Q: The target is D-ribose pyranase from Thermosipho africanus: MKKTGIFNSEISRVIAKLGHKDKIAIVDLGFPIPSHVERIDIVLDFGRPTFEEVLKVILKELEVEQVILAHESSKKFEQIIKENIPRVEFLKISHEELKKLTNDVVAVIRTGDVVPYSNAILVSGVIF

The starting design is a 63-residue minibinder: NPYAYSEADKEVAKRAIRRYRARHGLTVAQFIEVFEGMGIDSPEYKAFFNEVFPDLLEEEAAQ

Here is the predicted structure of the unmutated complex.
Amino acid sequence: MKKTGIFNSEISRVIAKLGHKDKIAIVDLGFPIPSHVERIDIVLDFGRPTFEEVLKVILKELEVEQVILAHESSKKFEQIIKENIPRVEFLKISHEELKKLTNDVVAVIRTGDVVPYSNAILVSGVIF
Amino acid sequence: NPYAYSEADKEVAKRAIRRYRARHGLTVAQFIEVFEGMGIDSPEYKAFFNEVFPDLLEEEAAQ
């Protein structure tokens, strides 16, 4: 039995294969996931889990060098990410461009979050 | 349509809404009022749920 880290087997598998600059997305309930991209559905309920709950779990094992988010997202959403990754580089793009960029991610993790624009792409960094 | 929502996207949302309705004792119409009361200012988000709600209404009417 795993003693620590990420217990979700699908998420753990994806993170284990990420190289430098590989991308994953964490998205809200209403995000259109591209048909060819691996989707990991962890929706428990309308509003659960939140983006932040999922982000905190992923950050247990993923080094993140850049977060790509929509400029339509709220200031609160930006603050949530900054609090969890204090020195990370932000790239803000339009929501339309964010949707296009998810065609190039390794996987999309769908949350139950219902706050619009609660979507981000995490760019994998290095520990060395 | 490059951003058409898949059946998988909609099914996930429908399952989440069914659980919420069951927990709060809501009809589909009552849930729609809750959703509209959230004051969501996102045309895309509204469009997505407007594709989901008819399926839920049909499901409820068949019960």
């Amino acid at each position: 039995m795993k003693k620590t880290g990420i217990f979700n087997s699908e998420i753990s598998r994806v993170i284990a294969k990420l190289g430098h600059k590989d991308k994953i997305a964490i998205v809200d309930l209403g995000f259109p996931i591209p048909s060819h991209v691996e989707r990991i559905d962890i929706v428990l309920d309308f509003g659960r889990p939140t983006f932040e709950e999922v982000l905190k779990v992923i950050l247990k094992e993923l080094e993140v060098e850049q977060v790509i988010l929509a400029h339509e997202s709220s200031k609160k959403f930006e603050q949530i990410i900054k609090e969890n990754i204090p020195r990370v580089e932000f790239l803000k793009i339009s929501h339309e461009e964010l949707k296009k960029l998810t065609n190039d991610v390794v996987a999309v993790i769908r949350t139950g979050d219902v706050v619009p624009y609660s979507n981000a792409i995490l760019v994998s960094g290095v520990i060395f | 349509n490059p951003y058409a929502y898949s059946e998988a996207d909609k099914e996930v949302a429908k399952r989440a809404i069914r659980r919420y309705r069951a927990r709060h004792g809501l009809t589909v119409a009552q849930f729609i009022e809750v959703f509209e009361g959230m004051g969501i200012d996102s045309p895309e988000y509204k469009a997505f749920f407007n594709e989901v709600f008819p399926d839920l209404l049909e499901e409820e009417a068949a019960q």

Where does it sit?

A: It covers target loops bearing Leu29, Phe46 and Pro116, bordered by charged side chains. All structures and effects here come from computation and remain unconfirmed by experiment. Residues belong to the binder unless marked as the target's.

Q: What happens with alanine in place of Ile17, aspartate in place of Ser42 and glutamate in place of Asp55?

A: Ile17 touches target Phe46, Ser42 meets target Pro116 and Tyr117, and Asp55 has no lasting contact. The candidate ranks far lower, with no reliable placement. A charge against those two rings near position 42 may be costly.

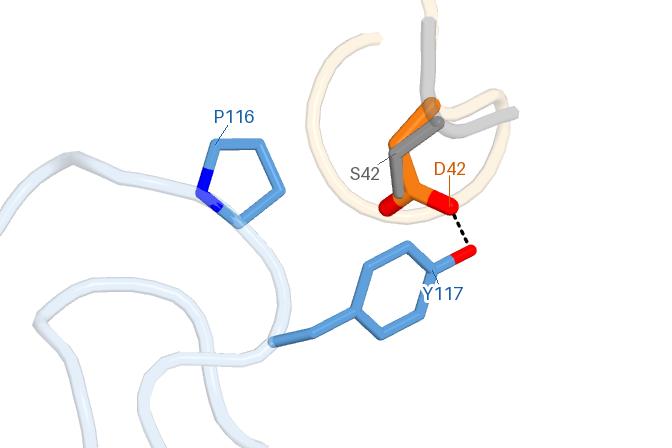
Aspartate (orange) in place of Ser42 (gray), beside target Pro116 and Tyr117 (blue). These views use one predicted model apiece and draw its polar contacts as dashes; the text counts only contacts that most of the models share.

Q: And histidine in place of Arg19, glutamate in place of Tyr45 and aspartate in place of Phe48?

A: Arg19 hydrogen-bonds to the backbone of target Leu44. Both aromatics cover target Gly30, and Tyr45 also reaches target Asp28, Val114 and Pro116. These substitutions are predicted to weaken binding greatly. No clear pose emerges, plausibly because acids lose the packing and repel target Asp28.

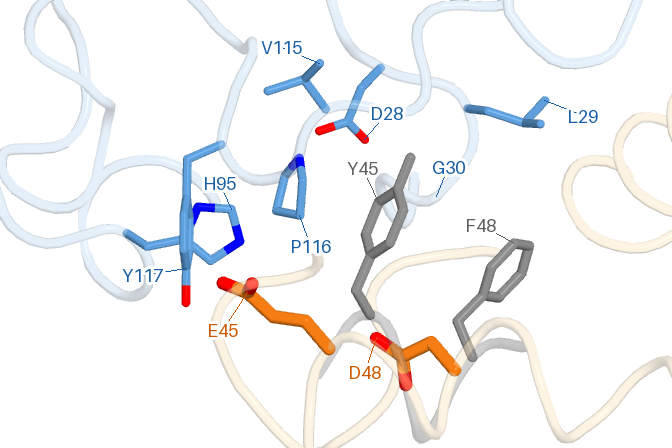
Glutamate and aspartate in place of Tyr45 and Phe48, overlaid on the earlier pose near target Gly30.

Q: What about asparagine in place of Asp9, phenylalanine in place of Glu44 and arginine in place of Tyr45?

A: Asp9 forms salt bridges with target Arg39 and Arg110, Glu44 with target Lys99, and Tyr45 lies against target Pro116. This ranks far lower. The placement is uncertain, perhaps because charge pairs and ring packing disappear together.

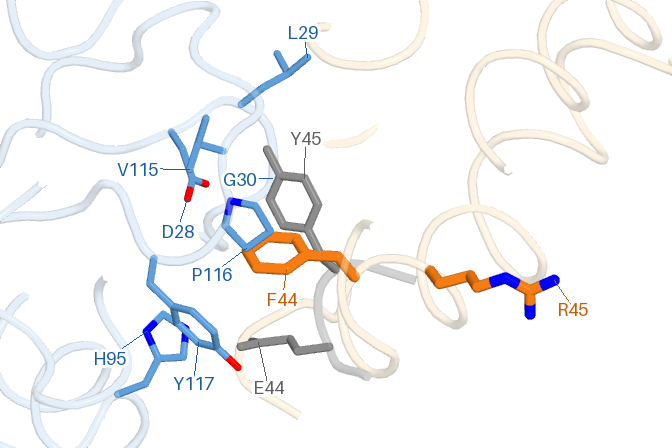
Arginine and phenylalanine in place of Tyr45 and Glu44, overlaid near target Asp28 and His95.

Q: Arginine in place of Tyr20, histidine in place of Arg23 and arginine in place of Tyr45?

A: Tyr20 rests on target Phe46, Arg23 pairs with target Asp45, and Tyr45 covers target Gly30. The set is predicted to be very harmful, leaving no dependable pose. Flexible, charged chains probably replace flat rings poorly.

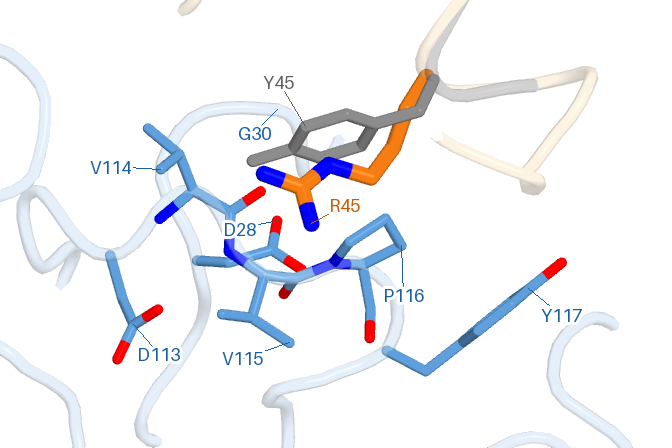
Arginine in place of Tyr45, overlaid near target Asp28 and Pro116.

Q: How about valine in place of Ala8, glycine in place of Ala16 and isoleucine in place of Phe31?

A: Ala8 grazes target Arg39, while Ala16 and Phe31 touch target Phe46. The candidate ranks far lower and does not dock convincingly. Glycine may loosen the first helix while removing a useful methyl group.

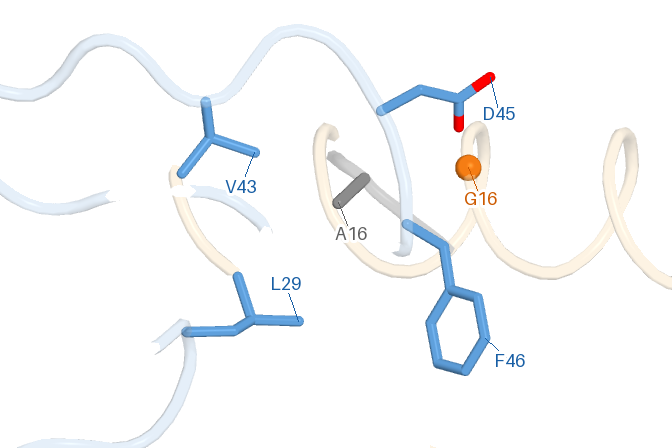
Glycine in place of Ala16, beside target Asp45 and Phe46.

Q: Isoleucine in place of Val12, valine in place of Ala16 and methionine in place of Phe31?

A: Val12 meets target Asp41, Val43 and Arg110, and the others touch target Phe46. Binding is predicted to weaken sharply, with no settled pose. Extra bulk on the first helix may crowd a close fit.

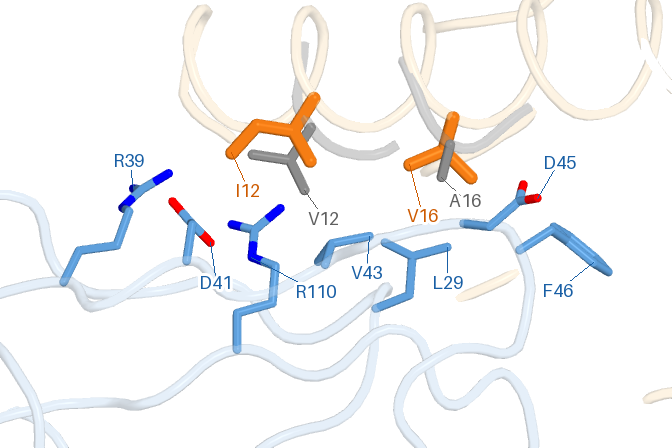
Isoleucine and valine in place of Val12 and Ala16, near target Val43 and Phe46.

Q: What of glutamine in place of Arg19, glutamine in place of Met38 and tryptophan in place of Tyr45?

A: Arg19 bonds to target Leu44, Met38 touches target Phe46 and Val114, and Tyr45 hydrogen-bonds to the backbone of target Asp113. The set is predicted to be harmless but no better, so the start remains the working design. Gln19 keeps its backbone bond and Gln38 loses contact. Trp45 drops the hydrogen bond but keeps the packing and adds target Leu29, suggesting that the ring matters most there.

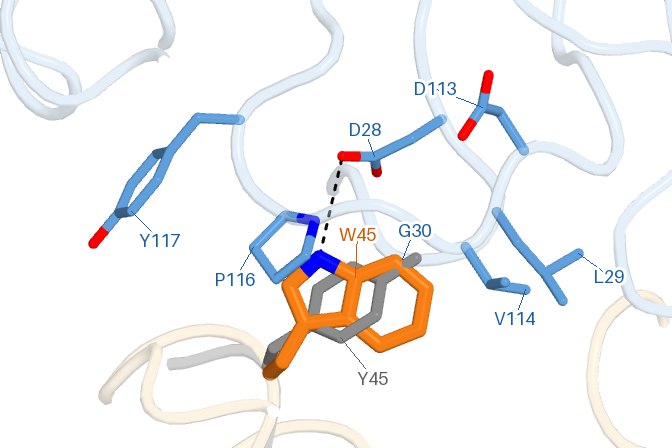
Tryptophan in place of Tyr45, beside target Leu29, Gly30 and Pro116.

Q: Valine in place of Ala16, aspartate in place of Glu44 and lysine in place of Tyr45?

A: The originals touch target Phe46, Lys99 and Gly30, respectively. This ranks far lower and cannot be placed reliably. Crowding at position 16 or the missing ring could be responsible.

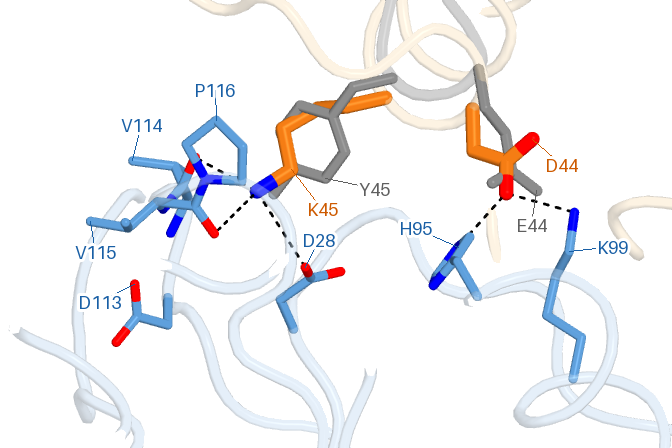
Lysine and aspartate in place of Tyr45 and Glu44, near target Asp28 and Lys99.

Q: And serine in place of Tyr20, with methionine in place of both Arg23 and Phe31?

A: Both rings contact target Phe46, and Arg23 pairs with target Asp45. The predicted harm is large and the pose unresolved, probably reflecting lost packing and charge pairing on one target loop.

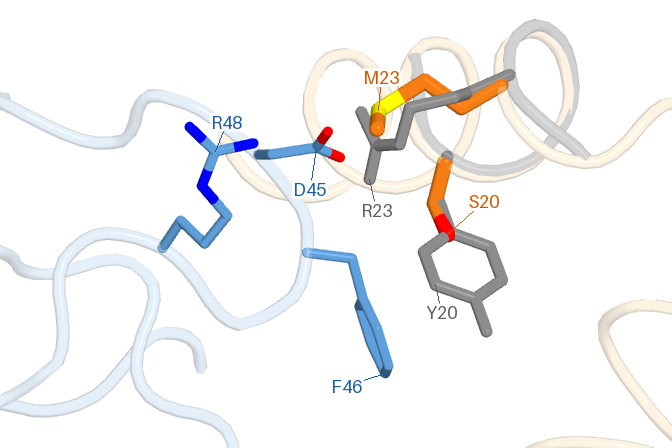
Serine and methionine in place of Tyr20 and Arg23, overlaid near target Asp45 and Phe46.

Q: Phenylalanine in place of Tyr5, with isoleucine in place of both Ala16 and Glu44?

A: The originals meet target Pro32, Phe46 and Lys99, respectively. The candidate ranks far lower, lacking a clear pose. Isoleucine may be too large at position 16, and cannot form a salt bridge at 44.

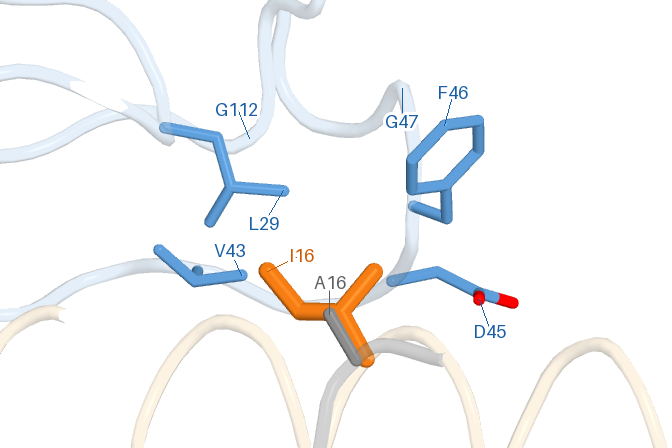
Isoleucine in place of Ala16, overlaid near target Leu29 and Phe46.

Q: What about glycine in place of Tyr5, proline in place of Tyr20 and serine in place of Arg23?

A: These contact target Pro32, Phe46 and Asp45, in that order. Predicted binding weakens greatly, and the placement is doubtful. Proline probably disrupts the first helix, compounding the lost salt bridge.

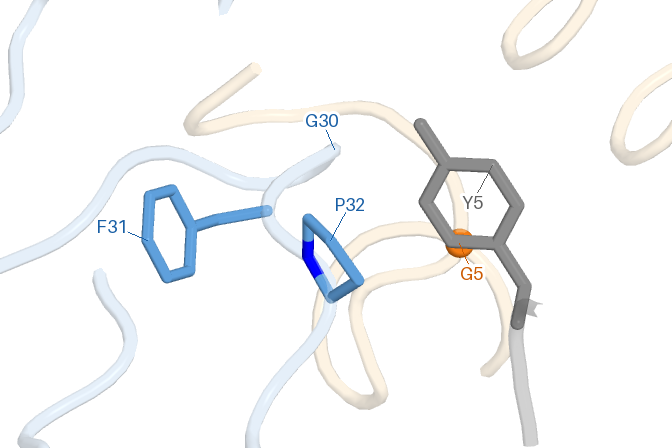
Glycine in place of Tyr5, overlaid near target Pro32.

Q: Proline in place of Tyr5, methionine in place of Arg21 and glutamate in place of Ala22?

A: Tyr5 leans on target Pro32, while the others have no lasting contact. This candidate ranks higher and becomes the working design. Pro5 only brushes target Pro32 and the other two still lack steady partners, so contacts do not explain the gain. Proline might stiffen its loop.

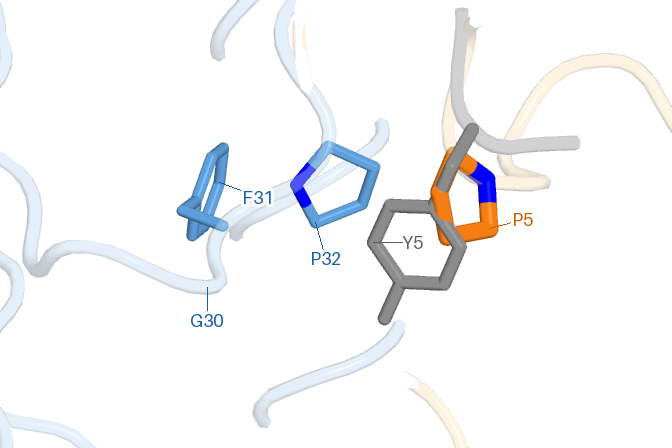
Proline in place of Tyr5, beside target Pro32.

Q: From there, isoleucine in place of Asp9, valine in place of Met38 and histidine in place of Glu44?

A: Asp9 pairs with target Arg39 and Arg110, Met38 touches target Phe46, and Glu44 pairs with target Lys99. This ranks far lower. The binder shifts pose, bringing Ile9 and His44 to target Phe46 and Val38 to target His95. The lost salt bridges may have set its orientation.

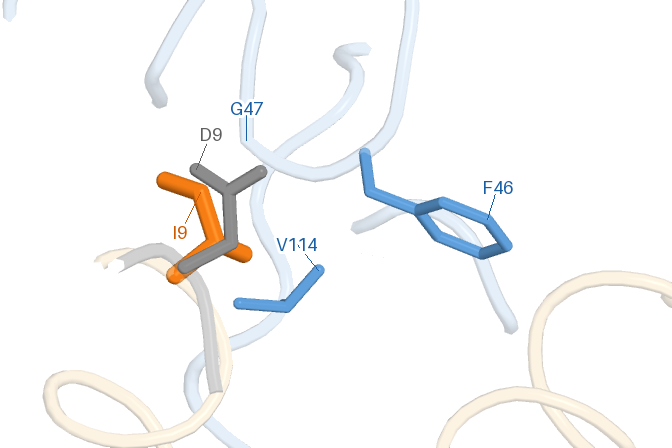
Isoleucine in place of Asp9 near target Phe46 and Val114, with the old binder overlaid on the new pose.

Q: Glutamine in place of Ala13, glycine in place of Ala16 and alanine in place of Tyr20?

A: Ala13 skims target Leu29, and the others rest on target Phe46. The combination is predicted to be very harmful. In a different pose, Gln13 bonds to the backbone of target Glu72, Gly16 grazes target Pro116 and Ala20 has no steady partner. The helix face probably no longer matches its original site.

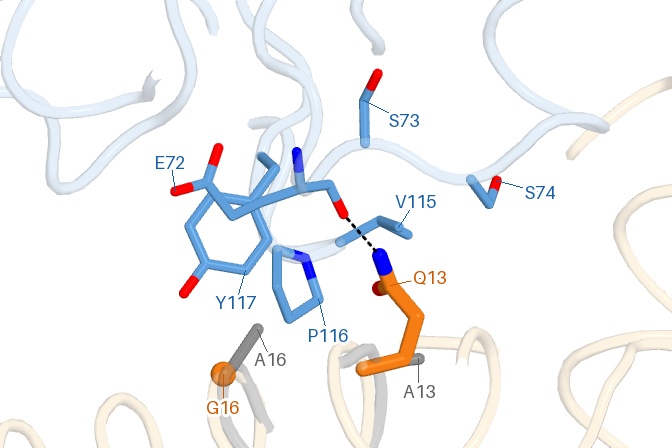
Glutamine and glycine in place of Ala13 and Ala16 near target Glu72 and Pro116, with the old binder overlaid on the new pose.

Q: How about glycine in place of both Ser6 and Ser42, with arginine in place of Met38?

A: Ser6 brushes target Arg39, Ser42 meets target Pro116 and Tyr117, and Met38 spans target Phe46 and Val114. The candidate ranks lower. Arg38 keeps only target Phe46, and the glycines make little contact. These losses may outweigh gains elsewhere, such as Phe35 reaching target Phe46.

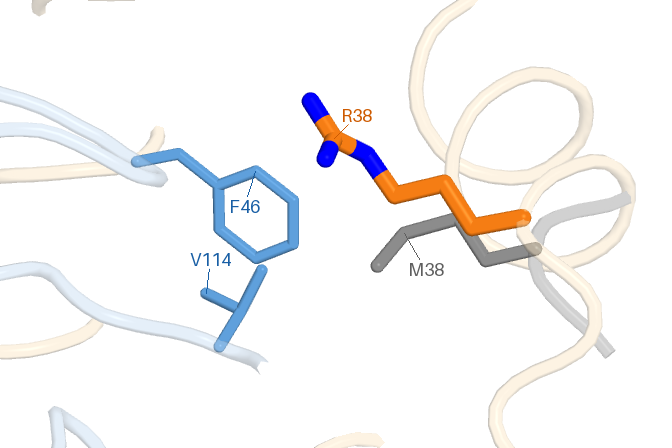
Arginine in place of Met38, beside target Phe46 and Val114.

Q: Threonine in place of Val12, tryptophan in place of Arg19 and tyrosine in place of Arg23?

A: Val12 touches target Val43, Arg19 bonds to the backbone of target Val43 and Leu44, and Arg23 pairs with target Asp45. This ranks far lower, without a trustworthy pose. Bulky rings likely cannot reproduce the arginines' polar contacts.

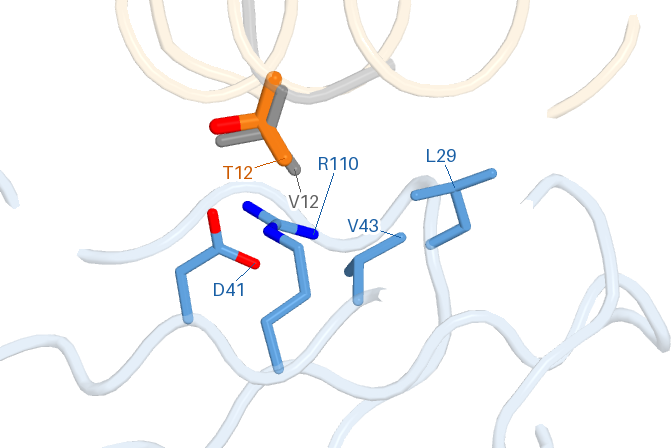
Threonine in place of Val12, overlaid near target Asp41 and Val43.

Q: And leucine in place of Ala4, tyrosine in place of Ala8 and histidine in place of Arg23?

A: The alanines graze target Pro32 and Arg39, while Arg23 pairs with target Asp45. Binding is predicted to weaken greatly, with no clear placement. Histidine, shorter and mostly neutral, probably loses the salt bridge.

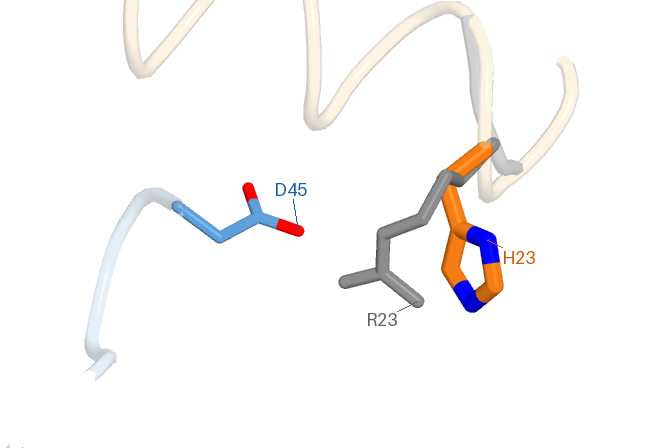
Histidine in place of Arg23, overlaid near target Asp45.

Q: Methionine in place of Ala4, histidine in place of Arg23 and threonine in place of Met38?

A: The originals lie by target Pro32, Asp45 and Phe46, respectively. This ranks far lower and docks unconvincingly. Besides the likely loss of the salt bridge, threonine may be too short to replace methionine.

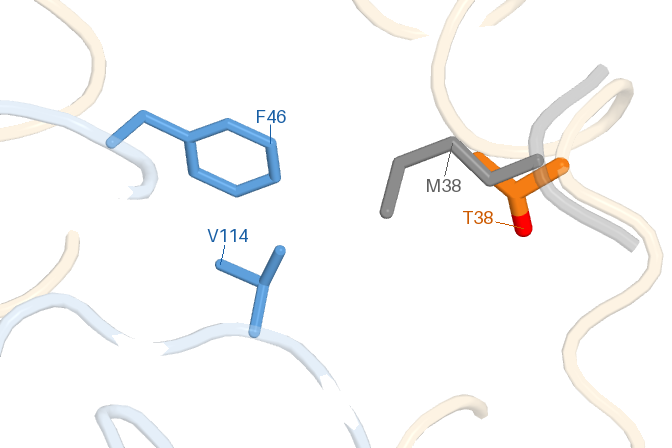
Threonine in place of Met38, overlaid near target Phe46 and Val114.

Q: What about alanine in place of Ile17, Pro54 and Glu58?

A: Only Ile17 has a steady contact, with target Phe46. The set is predicted to be helpful and joins the working design. Ala17 merely brushes that ring and the others gain no partner, so contacts do not explain the result. Removing proline may steady the third helix.

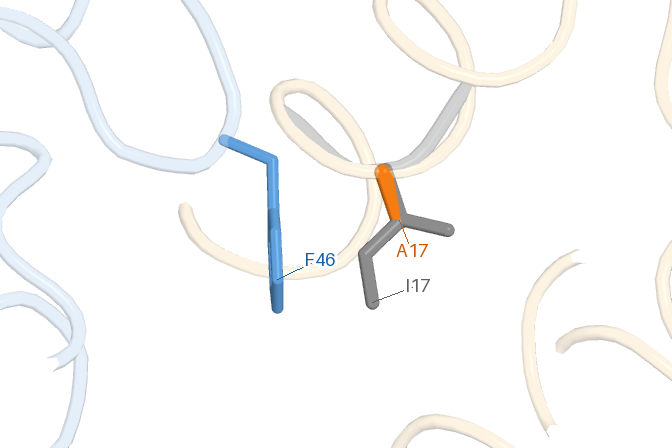
Alanine in place of Ile17, beside target Phe46.

Q: Which design ranks highest overall?

A: The one carrying Pro5, Ala17, Met21, Glu22, Ala54 and Ala58, which ranks far above the start and has a confidently predicted interface: NPYAPSEADKEVAKRAARRYMERHGLTVAQFIEVFEGMGIDSPEYKAFFNEVFADLLAEEAAQ

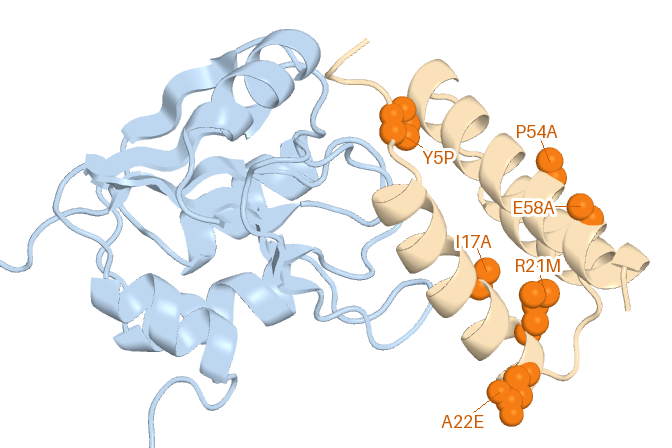
The final complex, with the target pale blue, the binder pale orange and substituted side chains as orange spheres.

Q: What does this target want from a binder?

A: The predictions favor hydrophobic side chains around target Phe46, from Tyr20, Phe31, Phe35, Met38 and Phe49, with small Ala16 alongside. They favor an aromatic at position 45, tyrosine or tryptophan, against target Gly30 and Pro116, with Ser42 nearby. They also favor a hydrogen-bond donor at 19 and complementary charges: Asp9 with target Arg39 and Arg110, Arg15 with target Asp41, Arg23 with target Asp45, and Glu44 with target Lys99.

They disfavor charge at 45, glycine or branched residues at 16, and losing Tyr20 or the salt bridges at 9, 23 and 44. Because the substitutions come in threes, each individual preference remains an inference.